# Designing a nanobody against a phage ribonuclease H

The target is a ribonuclease H from unclassified Caudoviricetes: MRLIDFKKMLKENTRNIEIYCDGAIKGVRSKGTKYGGIGIIPVQEDLFDYISIPYIGKDLTNNKLEMLAVLFTILFSLEVSQEYKGKTNINIKSDSEYTVNGYNKNLDKWINQGWKNYSGADVKNKELWQLIERVKYYLNRNRNKYYVNLQWTKGHDNEKYNELADEYAVKAKMEAYEDNDSAFSIEYAIDKANKFITKLEKKEVL

The starting nanobody, numbered sequentially along its chain: QVQLVESGGGLVQAGGSLRLSCAASGSFIEYYKMGWYRQAPGKQRELVAAISAVGSTKYADSVKGRFTLSRDNAKNTVYLQMNSLKPEDTAVYYCNVKRGREYWGQGTQVTVSS

Predicted starting complex, target first:
């Protein structure tokens, strides 16, 4: 297939999907184990089922869970879009200003500063941000097939889906608390994400 | 690509038990809800049980208390333990996952005799 015919096909078959995501955490004040969850809610009912993922670990923070929620929303959206014969616009709503501003505004700054803050220490959550950077770079090289629009939401503008995302994040958090063996470490999540991104990169047309 | 392979069906006497397995392949399978459906001759395919990534289960009323769905994410496999089987449980049982589209296995026959 010629490049011009391929681009024409993608343009003629563009779809829009919309996903809400959220994170929830318990045990923030404790020195010990923390329990968390993410919720991922596609507005289009035939895209994929609502997702609830439980997390456990001493290193959990609210910001890390919000970052994982966005990261996995992107990855799941890419996974279900692999065989679509057109362009997919992926519209993601998050109530985490930290995550949205990091994704949309701050990544270039952190890269240019060598991932160091003013004091010379690593930028907070560097490993997760570098993983998100890797995904964003993949998206930029493949913008004829995929486009991610990550938007901040106050949490009250479209309350049904934002409430569902919170509900599913809270359910996952409580499952992690009640049954620790049901929950995933951040390290496991990072490993799975890296393997998926590597698989995507191997399929790229050069 | 997602591939689903069912096994464990067969012939059993009423009151007996069977354990169905569905081995799944594909990226991120452990994060998706998976389910079992069944189809008896002349009837529509119906949901039997579904399990989320966190292990939350949902059952059809006709099987509650008799069937137990579980998953082993290390093996990407879901199991349907069917106890106290009845002749009306006779059907082809299909494994299912929904990720952008629905994926189905080839099915496994369960036959419960009186």
């Amino acid at each position: 297939m010629r490049l011009i015919d391929f681009k024409k096909m993608l343009k003629e078959n563009t779809r829009n999907i919309e996903i809400y995501c959220d994170g929830a955490i318990k045990g923030v004040r404790s020195k010990g184990t923390k329990y968390g969850g993410i919720g991922i809610i596609p507005v289009q009912e035939d895209l994929f089922d609502y997702i609830s993922i439980p997390y456990i670990g001493k290193d959990l923070t609210n910001n890390k869970l919000e970052m994982l929620a966005v990261l996995f929303t992107i990855l799941f959206s890419l996974e279900v879009s692999q065989e679509y014969k057109g362009k997919t616009n992926i519209n993601i709503k998050s109530d985490s200003e930290y995550t949205v501003n990091g994704y949309n505004k701050n990544l270039d700054k952190w890269i240019n500063q060598g991932w160091k803050n003013y004091s010379g220490a690593d930028v907070k959550n560097k490993e997760l941000w570098q993983l998100i950077e890797r995904v964003k770079y993949y998206l930029n090289r493949n913008r004829n097939k995929y486009y991610v629009n990550l938007q901040w939401t106050k949490g009250h503008d479209n309350e049904k889906y934002n409430e569902l995302a919170d509900e599913y994040a809270v359910k996952a958090k409580m499952e992690a608390y009640e049954d620790n063996d049901s929950a995933f470490s951040i390290e496991y999540a990072i490993d799975k994400a890296n393997k998926f991104i590597t698989k995507l990169e191997k399929k790229e047309v050069l | 690509q997602v591939q689903l392979v069912e096994s464990g069906g067969g012939l059993v006497q009423a009151g007996g038990s069977l354990r169905l397995s569905c081995a799944a392949s594909g990226s991120f399978i452990e994060y998706y809800k998976m389910g079992w459906y069944r189809q008896a001759p002349g009837k529509q395919r119906e949901l039997v049980a579904a399990i989320s990534a966190v292990g939350s289960t949902k059952y059809a009323d006709s099987v509650k208390g008799r069937f137990t769905l579980s998953r082993d994410n290390a093996k990407n496999t879901v199991y349907l333990q069917m106890n106290s089987l009845k002749p009306e449980d006779t059907a082809v049982y299909y494994c299912n996952v929904k990720r952008g589209r629905e994926y189905w296995g080839q099915g496994t026959q369960v036959t419960v005799s009186s």

All structures here, and all verdicts on whether binding rises, falls or holds, are computed rather than measured.

## Step 1: Glu30→Asp

The binder's Glu30, in CDR1, forms a hydrogen bond with target Tyr188 and a salt bridge with Lys192. If it is shortened to Asp, predicted binding stays about flat. Asp keeps both interactions, so either acid seems to serve. The starting design remains the current lead.

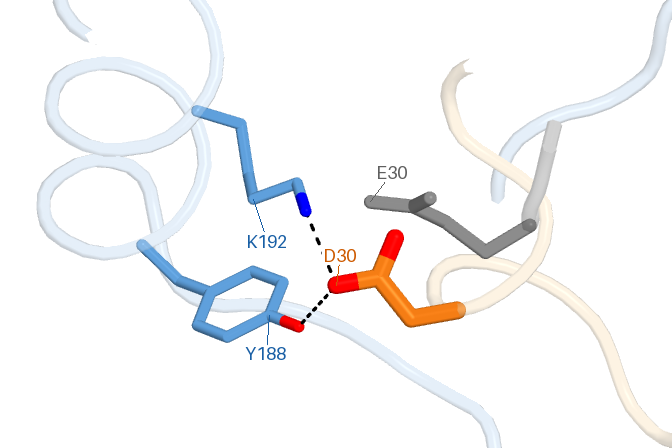
Glu30→Asp beside target Tyr188 and Lys192, with the old side chain gray, the new one orange and target residues blue. In every panel, a dashed line is a polar contact in that particular model; the text follows the consensus of the predictions, so the two can differ.

## Step 2: Gly100→Ser

Gly100, in CDR3, makes a backbone-to-backbone hydrogen bond with target Leu47. Changing it to Ser is likely a wash. Ser has no steady contact with the target, and the contacts don't explain why the lost bond costs so little. Gly stays.

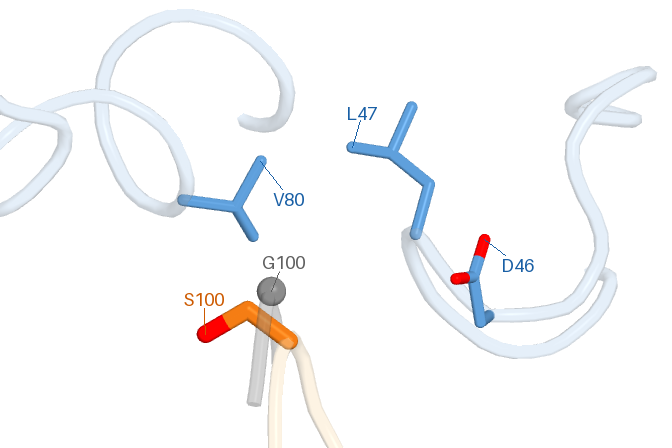
Gly100→Ser with target Asp46, Leu47 and Val80.

## Step 3: Tyr31→Lys

Tyr31, in CDR1, nestles among target Ile53, Phe72, Phe76 and Phe184. With Lys here, the modelled binder appears to bind far less tightly. No reliable binding arrangement emerges, probably because a flexible, charged chain is a poor substitute for a ring in such greasy surroundings. Tyr stays.

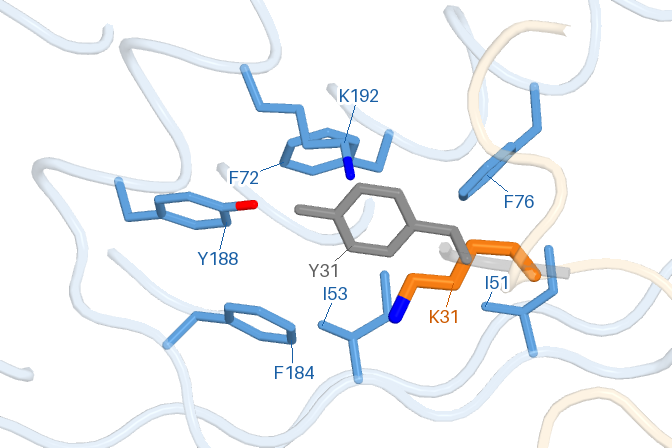
Tyr31→Lys with target residues including Ile53, Phe72, Phe76 and Phe184.

## Step 4: Lys98→Ile

Lys98, in CDR3, donates a hydrogen bond to the backbone of target Glu45 and rests against Asp46. If it becomes Ile, binding is expected to hold roughly level. Ile makes no lasting contact, which suggests that Lys contributes little at this stage. The mutation is not kept.

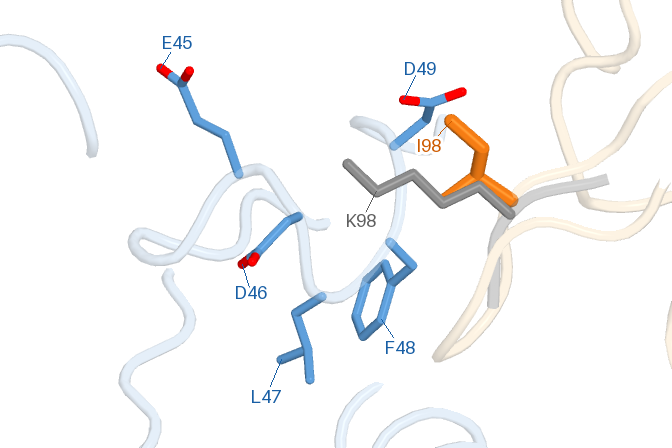
Lys98→Ile beside target residues Glu45 through Asp49.

## Step 5: Tyr32→Phe

Tyr32, in CDR1, lies against target Phe48, Ile51 and Phe76. Removing its hydroxyl to give Phe is likely an improvement. The ring keeps all three partners, and binder Lys33 gains a salt bridge with target Asp49. This nonpolar patch may prefer a ring with no polar group to bury. The Phe32 design becomes the current lead.

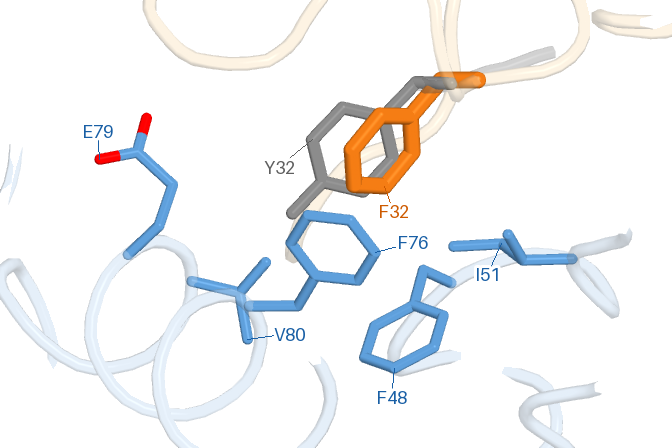
Tyr32→Phe with target Phe48, Ile51, Phe76, Glu79 and Val80.

## Step 6: Arg99→Met

Arg99, in CDR3, leans on target Glu79 and forms a salt bridge with it. With Met instead, the binder is predicted to bind much more tightly.

Met still touches Glu79, without the charge pairing. Binder Lys98 picks up target Leu47, while the bridge from Lys33 to target Asp49 disappears. Losing salt bridges is thus no bar to a gain: perhaps Arg's bulk or the cost of shedding its water outweighed the attraction. Met99 joins the current lead.

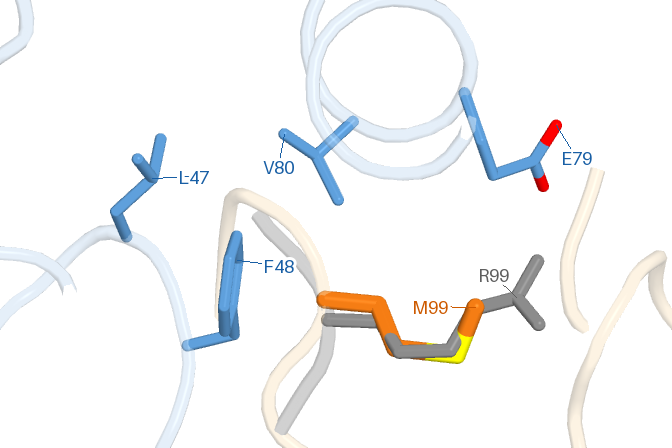
Arg99→Met with target Leu47, Phe48, Glu79 and Val80.

## Step 7: Ser27→Tyr + Met99→Leu

Ser27, in CDR1, touches target Phe196, and Met99 touches Glu79. If both mutations are applied, predicted binding drops sharply. The nanobody docks differently, with Tyr27 against target Val80 and the Leu99 backbone hydrogen-bonded to that of target Ser52. Either the larger ring or the branched Leu could be responsible, and neither is kept.

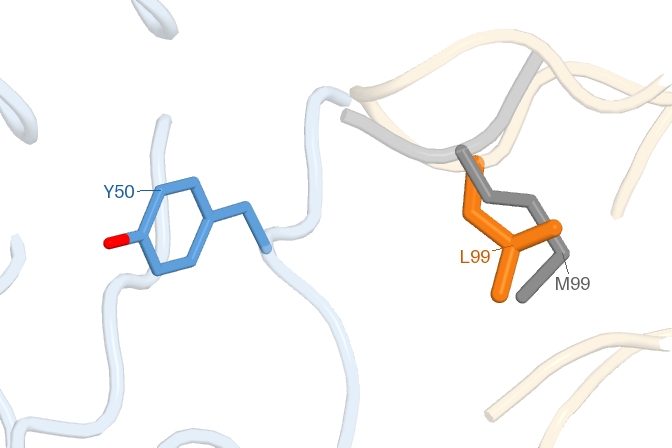
Met99→Leu near target Tyr50, with the earlier binder superimposed on the new pose.

## Step 8: Val54→Ile + Gly100→Glu

Val54, in CDR2, contacts target Ser52, Pro54 and Glu175, while Gly100 holds its backbone bond to Leu47. Together, these mutations are likely a major setback.

Ile54 adds target Ala172, and Glu100 keeps the backbone bond while reaching Val80. However, binder Lys33 and Lys98 lose their hold on target Asp49, Glu45 and Asp46. An extra acid near this acidic loop may be unwelcome, though the two effects can't be separated. Both mutations are dropped.

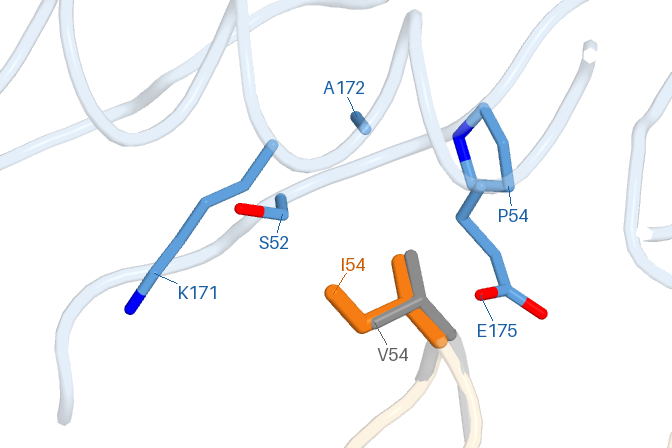
Val54→Ile with target Ser52, Pro54, Lys171, Ala172 and Glu175.

## Step 9: Ser56→Asn

Ser56, in CDR2, has no consistent partner on the target. With Asn here, the modelled binder appears to bind less tightly. Asn finds no partner either, and binder Gln1 gains contacts with target Glu79 and Gln82, so the contacts leave the decline unexplained. Ser stays.

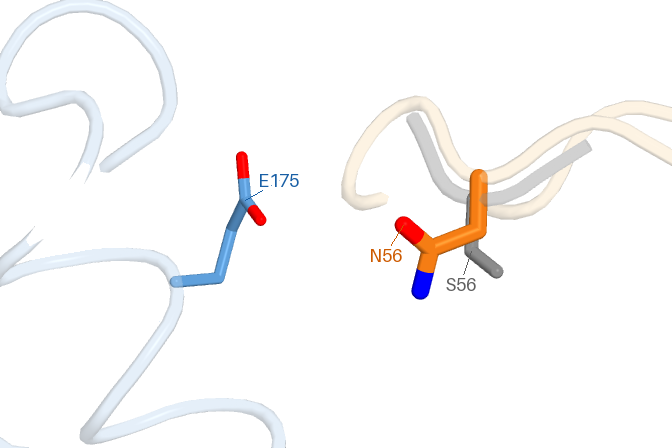
Ser56→Asn near target Glu175.

## Step 10: Gly100→Ser

This mutation now meets a binder carrying Phe32 and Met99, with Gly100 still bonded to target Leu47. If Ser is introduced here, computed binding falls steeply.

The binder settles in a different orientation, where Ser100 hydrogen-bonds to target Asp49 and touches Tyr50 and Tyr168. The same swap was neutral in step 2, so tolerance here seems to depend on the surrounding residues. Gly stays.

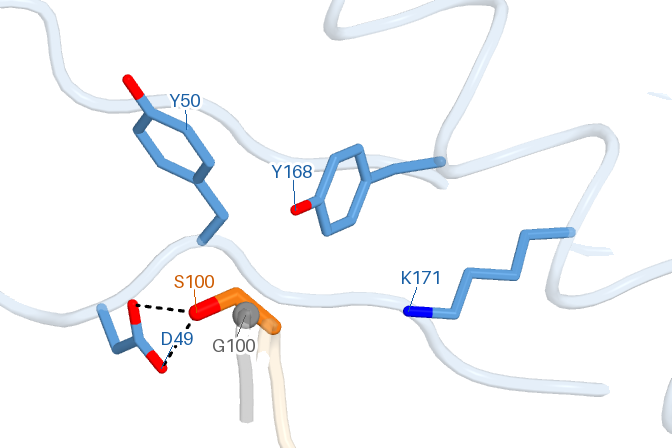
Gly100→Ser with target Asp49, Tyr50, Tyr168 and Lys171, the earlier binder superimposed on the new pose.

## Step 11: Ser52→Asp + Val54→Pro

In CDR2, the binder's Ser52 has no steady contact, while its Val54 meets target Ser52, Pro54 and Glu175. The pair is likely an improvement.

Asp52 forms a salt bridge with target Lys171, and the new Pro keeps all of Val's partners. The charge pair may help, and Pro may stiffen the loop, but neither is tested alone. Both enter the current lead.

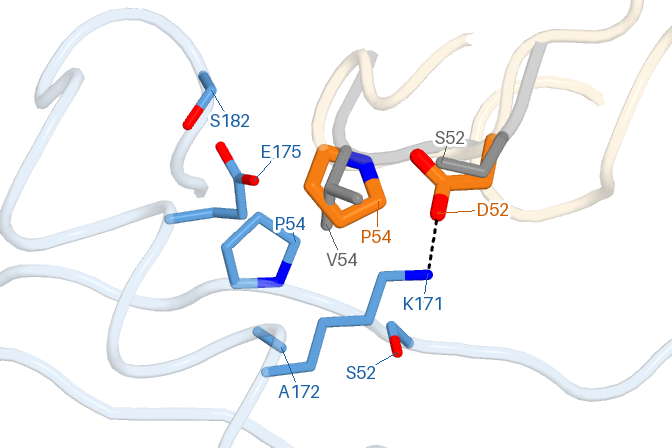
Ser52→Asp + Val54→Pro with target residues including Ser52, Pro54, Lys171 and Glu175.

## Step 12: Ser56→Thr

In the current lead, Ser56 just grazes target Lys171 and Glu175. With Thr, predicted binding is about as tight as before. Thr sits more firmly against Lys171, but this peripheral contact seems to add little. Ser is retained.

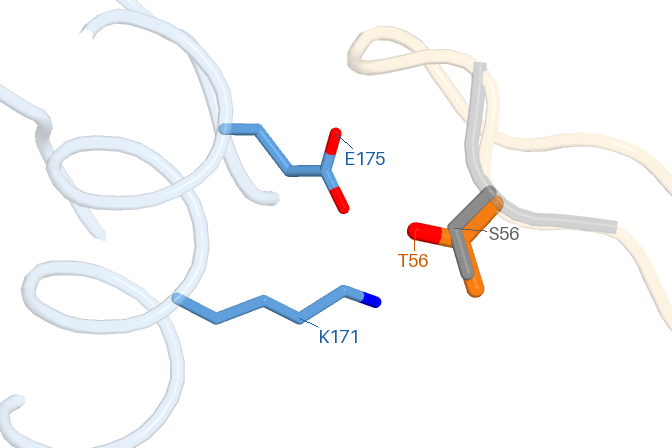
Ser56→Thr with target Lys171 and Glu175.

## Step 13: Gly100→Ile + Tyr103→Asn

Gly100 bonds to target Leu47, and Tyr103, also in CDR3, brushes Glu83. If both are changed, binding is expected to go down substantially.

Ile100 loses the backbone bond and only skims target Val80, while Asn103 has no steady contact. Binder Lys98 trades target Glu45, Asp46 and Leu47 for Asp49. A branched residue may distort CDR3, although losing Tyr103 could also matter. Neither mutation is kept.

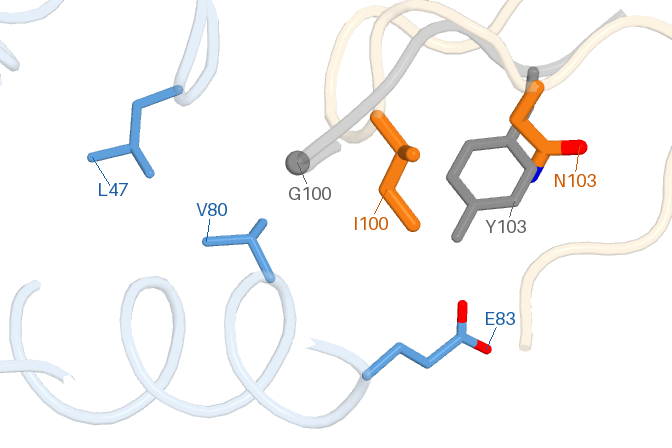
Gly100→Ile + Tyr103→Asn with target Leu47, Val80 and Glu83.

## Step 14: Phe32→Arg

Phe32 sits against target Phe48, Ile51 and Phe76. Replacing it with Arg is likely a setback. Arg keeps Ile51 and Phe76 and gains a salt bridge with Glu79, but loses Phe48. As in step 5, the patch seems to prefer the less polar option. Phe stays.

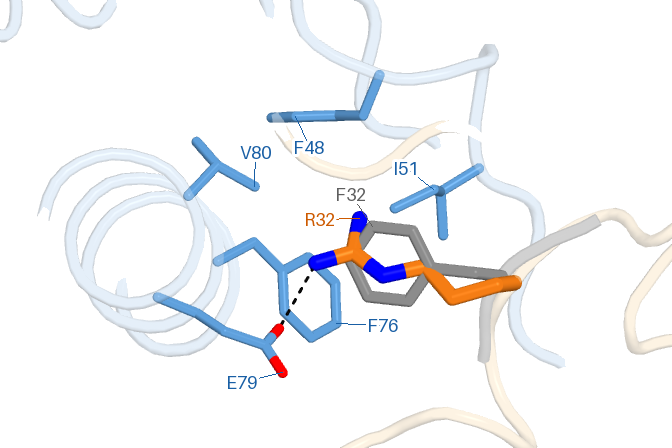
Phe32→Arg with target Phe48, Ile51, Phe76, Glu79 and Val80.

## Step 15: Phe28→Ile

Phe28, in CDR1, is surrounded by target Phe72, Leu75, Phe76, Lys192 and Phe196. With Ile, the modelled binder appears to bind far more weakly. Ile reaches only Phe76 and Glu79, and binder Asp52 loses its bridge to target Lys171. Being hydrophobic is apparently not enough, as this site seems to need a broad ring. Phe stays.

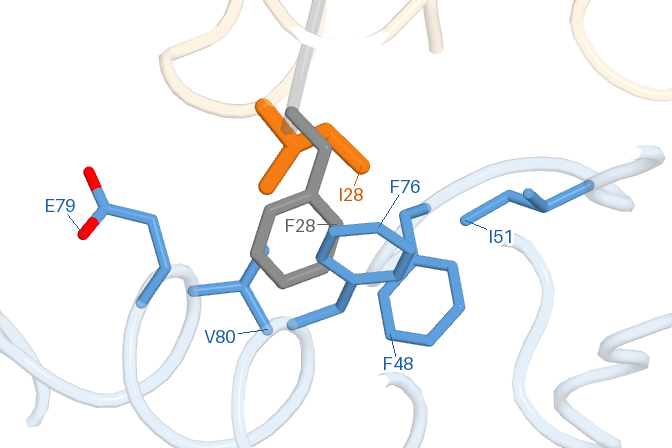
Phe28→Ile with target Phe48, Ile51, Phe76, Glu79 and Val80, the earlier binder superimposed on the new pose.

## The final design

The best design comes from step 11 and carries Tyr32→Phe + Ser52→Asp + Val54→Pro + Arg99→Met. Its interface is confidently modelled, and it is predicted to bind far better than the starting nanobody.

Its sequence: QVQLVESGGGLVQAGGSLRLSCAASGSFIEYFKMGWYRQAPGKQRELVAAIDAPGSTKYADSVKGRFTLSRDNAKNTVYLQMNSLKPEDTAVYYCNVKMGREYWGQGTQVTVSS

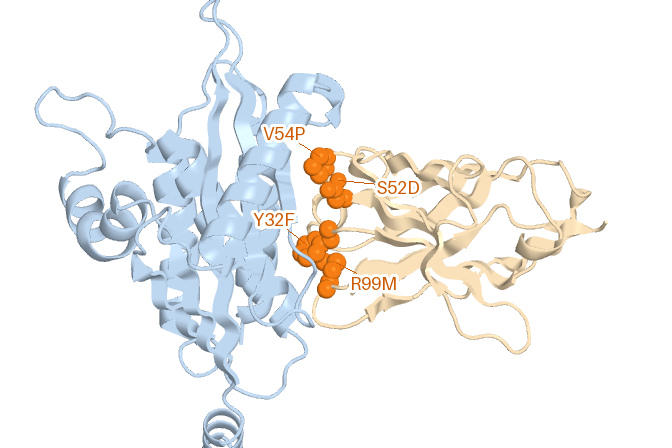
The final complex, with the target pale blue, the binder pale orange and side chains that differ from the start as orange spheres.

## What this target wants from a binder

Above all, the predictions favor aromatic rings in CDR1. Binder Phe28, Tyr31 and Phe32 cover a hydrophobic surface built from target Phe48, Ile51, Ile53, Phe72, Phe76, Phe184 and Phe196. Avoid a positive charge at 31 or 32, or shrinking 28 to Ile.

Around that core, the models support an acid at binder position 30 for target Lys192, and the Asp52 and Pro54 combination facing target Lys171 and Glu175. Ser or Thr suits position 56, while Asn fares worse.

In CDR3, they favor Met over Arg at 99, even though Met has no steady contact in the final model. Gly is safest at 100, where its backbone meets target Leu47: every later design that replaces it, alone or in a pair, fares much worse. A new salt bridge is no guarantee of tighter predicted binding, especially when it costs an aromatic ring.